Researcher: Let's start with the surface the binder covers. The target is the DUF4194 domain-containing protein from Flammeovirga, and the binder is a 70-residue minibinder. What does it sit on?
Target sequence: MPRENYNKQIFEILSKGHFISSNSINSTQKKLYQYLEKEKEATQDYFDQIGFYLVEGKDCFYFSREEEKSTLKSKLERAMRWISILDFFKSYDESFGVGTQITPSEISSIIGVNQNLKNKLNLLKRITKKEKYDESVNELFEILKKEGFVEVIDDLSMTYKVLNSFSYLEELILSIDIEEPTTNEN
Starting binder: MMTLAEKLEKANQLFLEYVKSDPDDDEAKEAYLDAAIDYYESYKKENGGEVGEAGLFYIVKEGYKAYLKQ

Modeller: Mostly one long target helix. Its middle offers a greasy strip, L72, L76, A79, M80 and I83, flanked by charged K73 and E77. L123 and R126 border one side, L172 and I173 another, and an acidic loop, E66 to E68, lies near one end. The binder covers this with three helices. None of this comes from binding experiments: the structures and every effect we discuss are computed.

Researcher: Take a mutant with V19→S, E53→Y and V60→M. What is the expected affinity change?

Modeller: A large decrease, so the working design stays as it is. In that design, V19 on helix 1 touches the target's L123 and makes a backbone H-bond to R126. On helix 3, E53 H-bonds to Y168, and V60 nestles among A79, M80 and I83. The mutant gives no settled complex, so its new contacts can't be read. Serine's small, polar side chain may suit L123 poorly, but three mutations arrive together and none can be singled out.

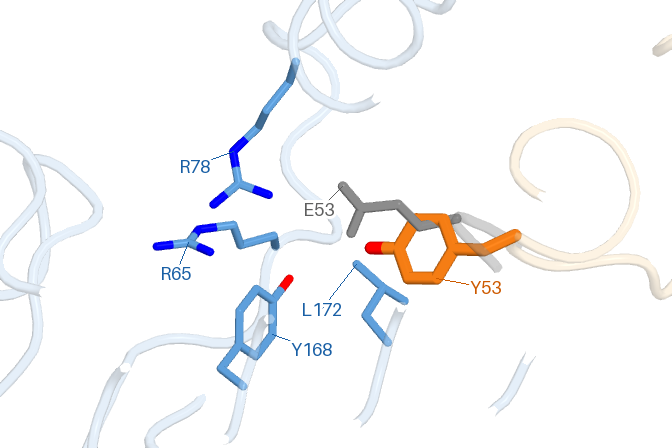
E53→Y laid onto the earlier pose, with the old side chain gray, the new one orange and the target's R65, R78, Y168 and L172 blue. Only one of the repeated predictions is pictured each time, with dashes for its possible hydrogen bonds; the text follows the consensus of the predictions, so the two can differ.

Researcher: Next, F15→L with Y32→D. Statement: this pair would impair recognition of the target. True?

Modeller: True, recognition is predicted to be badly impaired, and the pair is dropped. F15 on helix 1 and Y32 on helix 2 both rest against the target's M80. Again the model finds no reliable pose. One likely factor is that aspartate puts a charge where an aromatic ring met a greasy methionine. The leucine's share stays unknown.

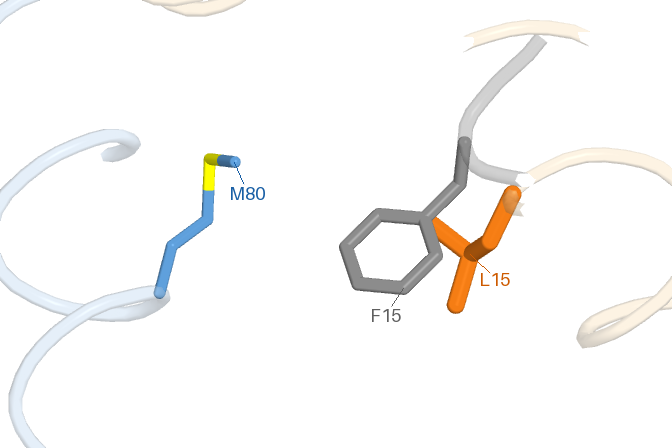
F15→L laid onto the earlier pose, beside the target's M80.

Researcher: Now L33→H, Y64→Q and K65→R. Is the interaction likely to be reinforced?

Modeller: No, it is likely undermined, and the working design stands. Y64, on helix 3, lies against the target's I83, S84, D87 and L123 and H-bonds to D87. Q64 keeps L123 and H-bonds to S84, but loses I83 and D87. H33 holds on to K73, L76 and E77 and even adds an H-bond to E77, while residue 65 has no steady contact either way. Elsewhere, Y32 loses M80, and I37 and L56 lose L76. The loss of the aromatic ring at 64 may contribute, though the trio can't be separated.

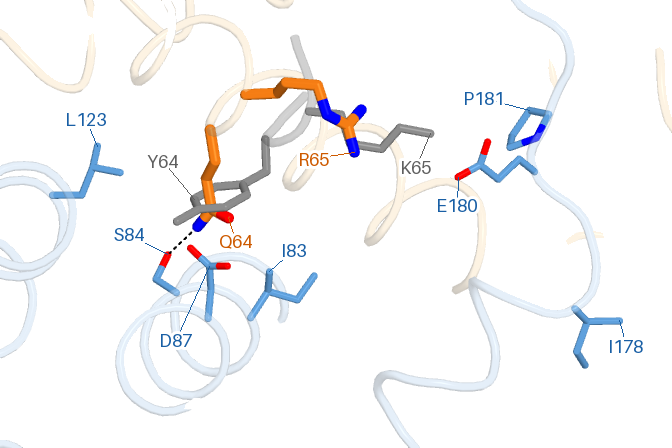
Y64→Q and K65→R, with the target's I83, S84, D87, L123, I178, E180 and P181.

Researcher: Same region, different chemistry: Y64→E and K65→E. Tighter or looser binding?

Modeller: Looser, by prediction, so neither mutation is kept. E64 still reaches S84 and L123, with an H-bond to S84, but it loses I83 and the H-bond to D87. It also sits close to D87, and two negative charges there probably repel. E65 makes no steady contact, as K65 made none. F15 trades M80 for L123, and A36 loses L76.

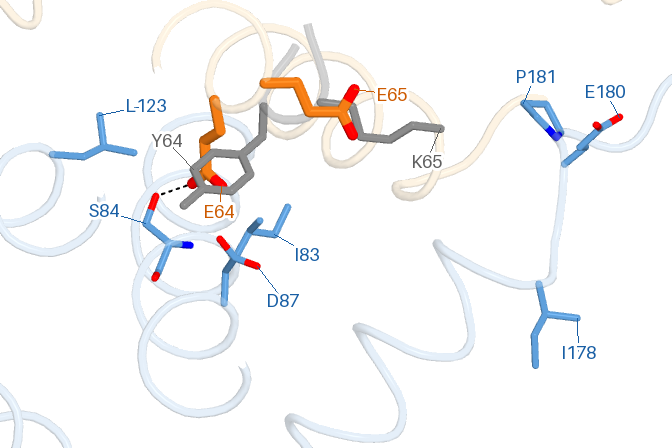
Y64→E and K65→E, with the target's I83, S84, D87, L123, I178, E180 and P181.

Researcher: What about E41→M and F57→E? Is the pair tolerated without loss of affinity?

Modeller: No, some affinity is expected to be lost, and the working design doesn't change. F57, on helix 3, fills a greasy pocket formed by the target's A79, I83, L172, I173 and I176. E57 only grazes most of those residues. A charged side chain is probably a poor match for such a pocket. On helix 2, E41 and M41 alike make only slight contact with L72, so the contacts say little about that mutation.

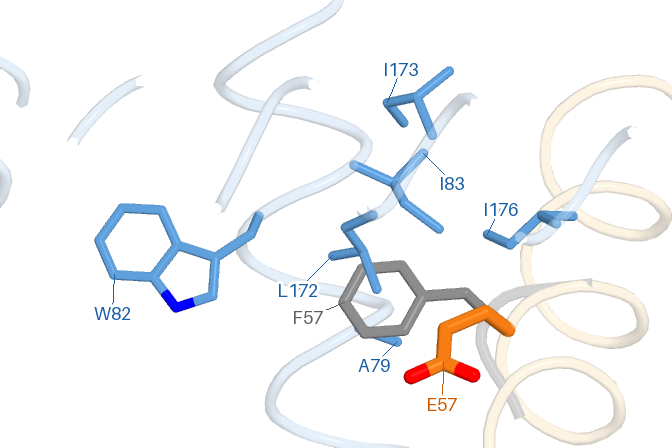
F57→E beside the target's A79, W82, I83, L172, I173 and I176.

Researcher: Then D34→L and A54→V. Is binding better, or not?

Modeller: Not better; it is predicted to be worse, and the mutant is set aside. D34, on helix 2, forms a salt bridge with the target's K73. L34 has no steady contact, and leucine has no charge to offer a lysine, which plausibly costs something. A54, on helix 3, lightly touches L172, S175 and I176, and V54 loses even that. F15 also loses M80. The two mutations remain entangled.

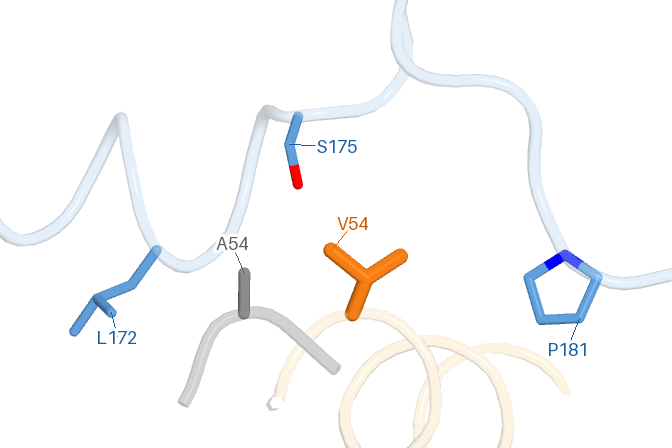
A54→V, with the target's L172, S175 and P181.

Researcher: Consider E30→K, Y67→D and K69→L. What affinity change is expected?

Modeller: A large decrease, so all three are discarded. E30, on helix 2, pairs with the target's K73 in a salt bridge; Y67, on helix 3, lies against L123; K69 has no steady contact. The mutant yields no dependable pose. Lysine at 30 would probably repel K73, as both are positive, but the aspartate at 67 may matter too.

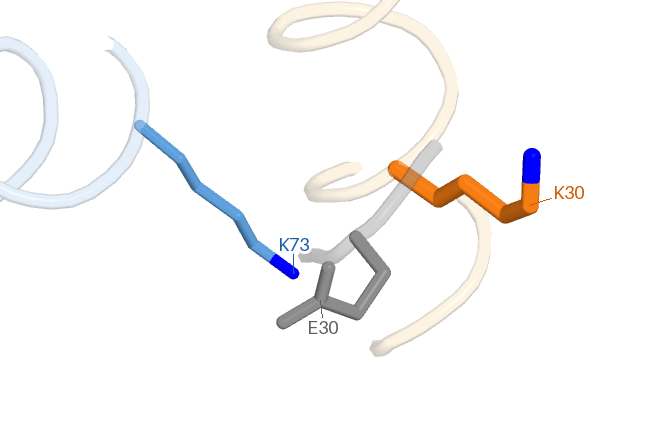
E30→K laid near the target's K73.

Researcher: Statement: D24→N together with I37→M would impair recognition. True?

Modeller: True, recognition is modelled as impaired, and the working design holds. D24, in the loop after helix 1, forms a salt bridge with the target's K129. N24 makes only slight contact there, and a neutral amide can't replace that charge pair. M37, on helix 2, keeps the same neighbors as I37: L72, K73 and L76. S21 gains an H-bond to R126, which evidently doesn't compensate. The lost charge pair is a plausible reason, not an isolated one.

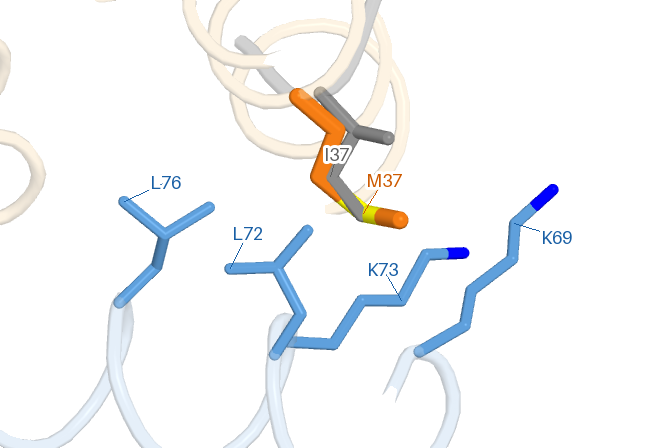
I37→M, with the target's K69, L72, K73 and L76.

Researcher: Two mutations on helix 2, E41→R and K45→R. Is the interaction likely to be reinforced?

Modeller: Yes, likely reinforced, and both mutations enter the working design. E41 only skims L72, and K45 has no steady contact. R41 forms a salt bridge with the target's E66 and H-bonds to the backbone of E67, while R45 forms a second salt bridge with E66. Positive side chains facing an acidic loop are the likely reason, though the two arrive together. Nearby, D34 adds a salt bridge with K69, and Y40 gains an H-bond to E67.

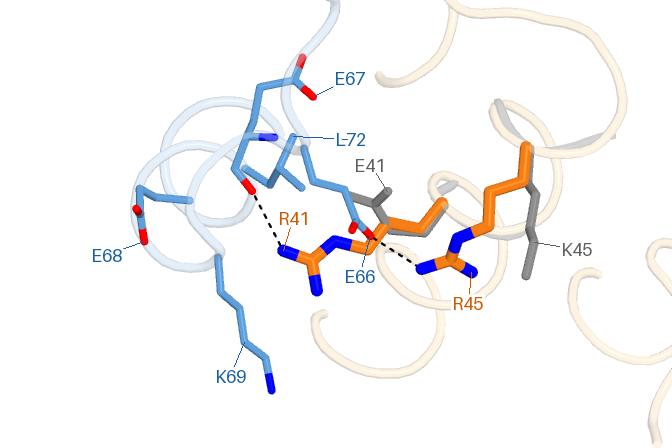
E41→R and K45→R, with the old binder laid onto the new pose, near the target's E66, E67, E68, K69 and L72.

Researcher: On that updated design, Y40→K and Y64→A. Tighter or looser?

Modeller: Much looser, by prediction, so the working design keeps both tyrosines. Y40, on helix 2, lies against the target's L72 and H-bonds to E67. Y64 covers I83, S84, D87 and L123 and H-bonds to D87. The mutant has no trustworthy pose. Alanine is too small to replace what tyrosine does at 64, which may explain part of the loss; how much K40 adds is unclear.

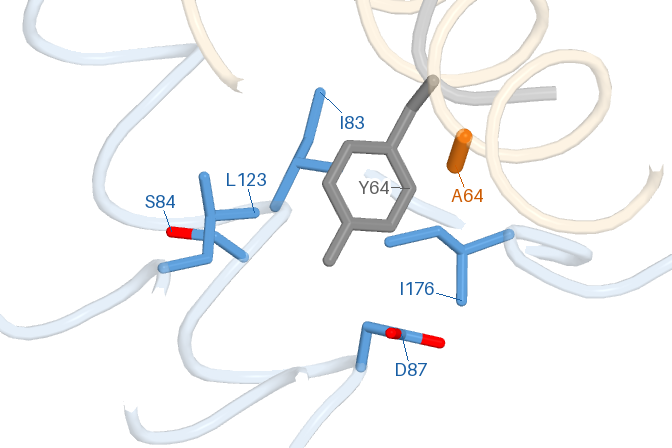
Y64→A laid onto the earlier pose, with the target's I83, S84, D87, L123 and I176.

Researcher: Is Y18→E with Q70→Y tolerated?

Modeller: No, a large loss of affinity is expected, and the pair goes no further. Y18, on helix 1, rests on the target's M80 and R126 and makes a backbone H-bond to R126. Q70, at the tail end, has no steady contact. No firm pose emerges for the mutant. A charged glutamate is probably a poor partner for M80, but Y70 came along too.

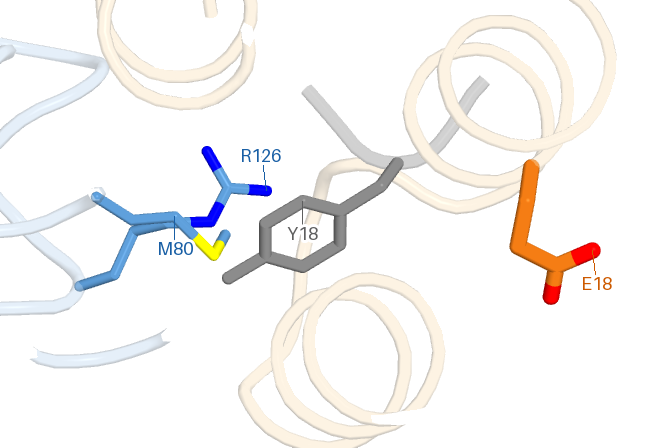
Y18→E laid onto the earlier pose, with the target's M80 and R126.

Researcher: Try Y18→W, V19→I and Y64→H. Is binding better, or not?

Modeller: Not better; it is predicted to be far worse, and the working design stays put. Yet W18 keeps all of Y18's contacts, and I19 keeps L123 and adds a backbone H-bond to R126. H64 stays near S84, D87 and L123 but loses I83 and the H-bond to D87. Farther off, Y32 loses M80, and the salt bridges from K44 to E67 and from R45 to E66 disappear. Those losses fit the direction, but the contacts don't show which mutation causes them.

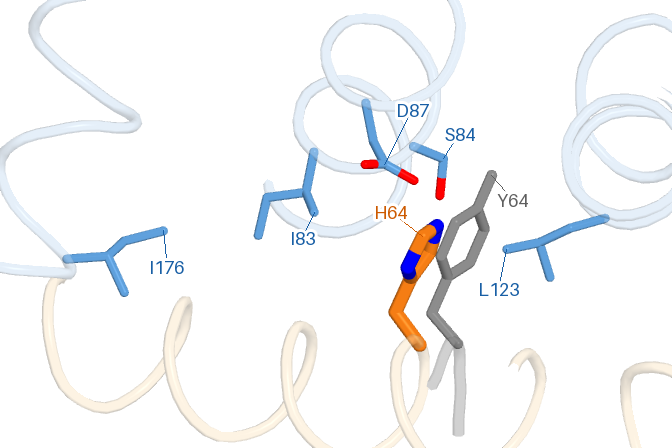
Y64→H, with the target's I83, S84, D87, L123 and I176.

Researcher: What affinity change is expected for D34→H with E53→I?

Modeller: A large decrease, so the mutant is rejected. In the working design, D34 forms salt bridges with the target's K69 and K73, and E53 forms one with R78. H34 and I53 have no steady contact at all. Losing two acids that face positive residues is a reasonable explanation, without saying which counts more. F15 also loses M80, and R41 no longer lies against E66, though it isn't reported to lose its salt bridge.

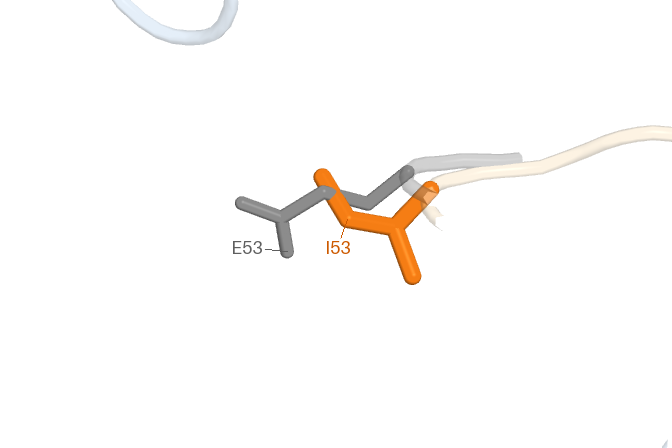
E53→I, with the old binder laid onto the new pose and no target residue close enough to be drawn.

Researcher: Statement: E30→D plus V60→N would impair recognition. True?

Modeller: True, and severely, according to the predictions; the working design is kept. E30 holds the target's K73 in a salt bridge, whereas D30 makes only slight contact. Aspartate has the same charge but is shorter, which may be why. N60 keeps A79, M80 and I83 and adds L76 and an H-bond to the backbone of M80, so its contacts alone don't explain a loss. The salt bridges from K44 to E67 and R45 to E66 also vanish.

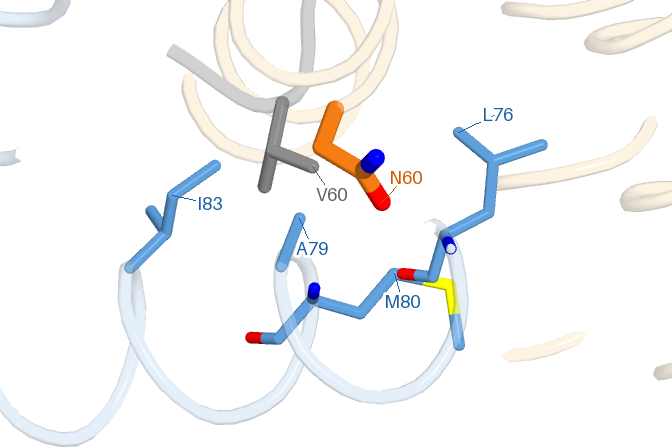
V60→N, with the target's L76, A79, M80 and I83.

Researcher: Next, D25→N, A54→K and F57→W. Is the interaction likely to be reinforced?

Modeller: No, it is likely left as is, and the mutant doesn't replace the working design. W57 stays with the target's A79, I83, L172 and I173 and also reaches R78, W82 and L169. A second large aromatic side chain seems to suit this greasy pocket, yet the extra contacts bring no predicted gain. K54 touches I176, and residue 25 has no steady contact before or after.

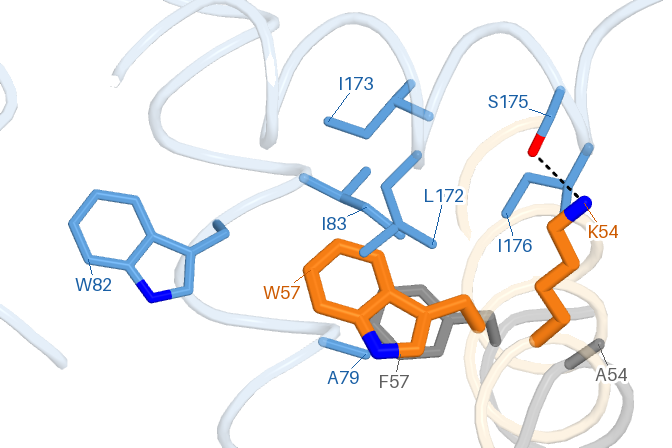
F57→W and A54→K, with the target's A79, W82, I83, L172, I173, S175 and I176.

Researcher: And D34→S, A36→T and E53→K: tighter or looser?

Modeller: Much looser, by prediction, so nothing is carried forward. S34 gives up the salt bridges with K69 and K73, keeping only slight contact with K73. T36 still touches L76, as A36 does. K53 loses the salt bridge with R78 and lies against L174 instead; two positive charges would tend to repel there. The whole binder shifts, with I37 and Y40 now meeting I178 and Y18 leaving M80, so no single mutation explains the result.

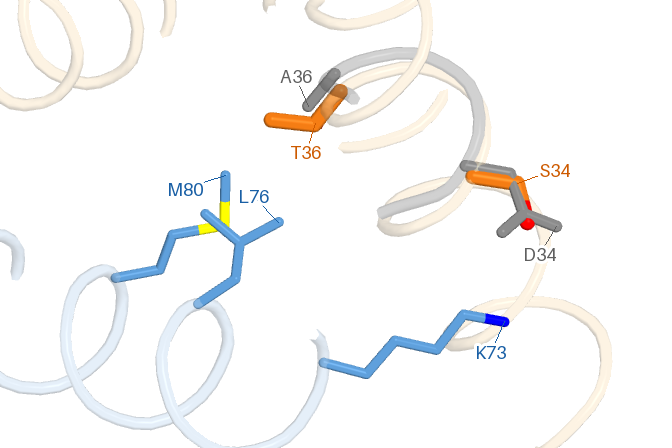
D34→S and A36→T, with the old binder laid onto the new pose, near the target's K73, L76 and M80.

Researcher: Is F57→R with K65→R tolerated without loss of affinity?

Modeller: No, a large loss is predicted, and F57 remains. R57 keeps only L172 from the greasy pocket, adding an H-bond to that residue's backbone. A charged side chain probably fits poorly here. R65, like K65, has no steady contact. The acidic loop suffers as well: Y40 loses its H-bond to E67, K44 its salt bridge with E67, and R45 its salt bridge with E66.

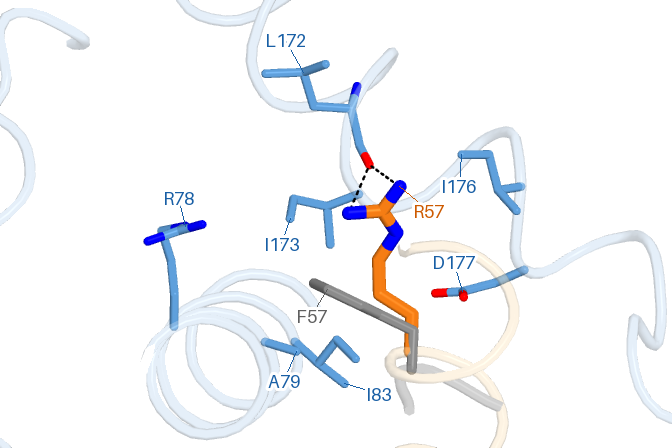
F57→R, with the target's R78, A79, I83, L172, I173, I176 and D177.

Researcher: Now V19→Y, K20→N and E46→R. Is binding better, or not?

Modeller: Better, yes, by prediction, and all three mutations join the working design. Y19 keeps L123, H-bonds to the target's S84 and makes a backbone H-bond to R126. R46, at the end of helix 2, forms a salt bridge with the target's E41 and a backbone H-bond to K40, where E46 had no steady contact. N20 has none, as before. Opposite charges meeting at 46 may help, but the gain belongs to the set. D24 also regains its salt bridge with K129, while Y18 loses its backbone H-bond to R126.

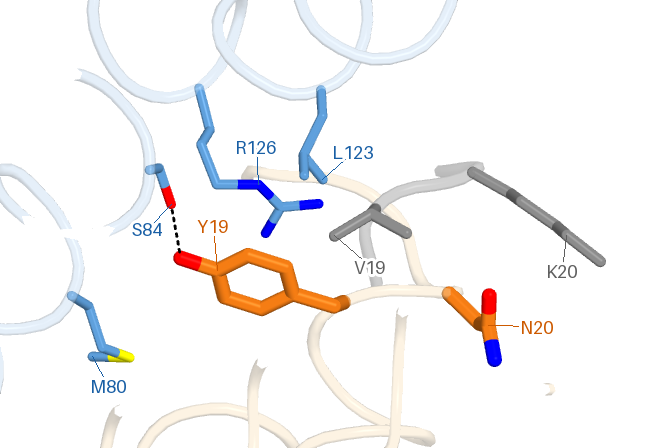
V19→Y and K20→N, with the target's M80, S84, L123 and R126.

Researcher: Which design is best overall, and how does it compare with the start?

Modeller: This latest one, which carries E41→R, K45→R, V19→Y, K20→N and E46→R. It is predicted to bind far better than the starting design.
Final design: MMTLAEKLEKANQLFLEYYNSDPDDDEAKEAYLDAAIDYYRSYKRRNGGEVGEAGLFYIVKEGYKAYLKQ

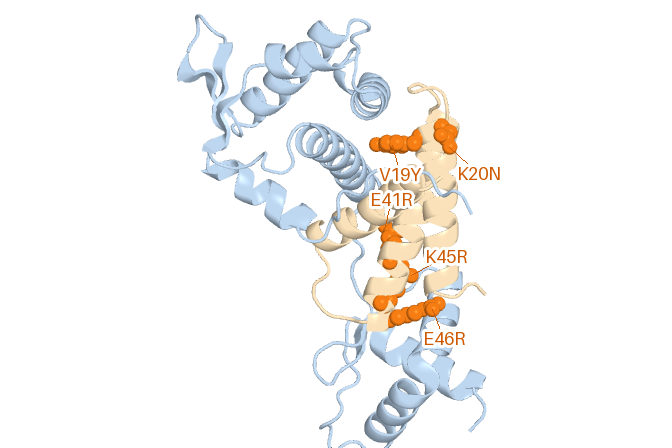
The whole final complex, with the target pale blue, the binder pale orange and the side chains that differ from the start shown as orange spheres.

Researcher: So what does this target want from a binder?

Modeller: The predictions favor a greasy core with matched charges around it. L33, A36, I37, L56, F57 and V60 cover the strip around L72, L76, A79 and I83. Position 57 gives the clearest lesson: phenylalanine and tryptophan do about equally well, while both mutants with a charged residue there fare worse.

Around M80 and L123, the predictions favor keeping F15, Y18, Y32 and Y64. Every mutant that changes one of them does worse, always alongside other mutations. At 19, tyrosine appears in an improved set, while serine and isoleucine appear in losing ones.

At the rim, charge should oppose charge. Acids at 30 and 34 suit K73, with 34 also reaching K69, and length may matter at 30. E53 faces R78, and D24 faces K129. Arginines at 41 and 45, with K44, suit E66 and E67, while R46 suits the target's E41.

What to avoid is charge in the greasy pocket, like charges face to face, and small replacements for the large aromatics. Most of these mutations were tested in company, so treat them as strong hints rather than isolated effects. Contact alone is no guarantee either: some mutants keep most of their local contacts and are still predicted to bind far worse.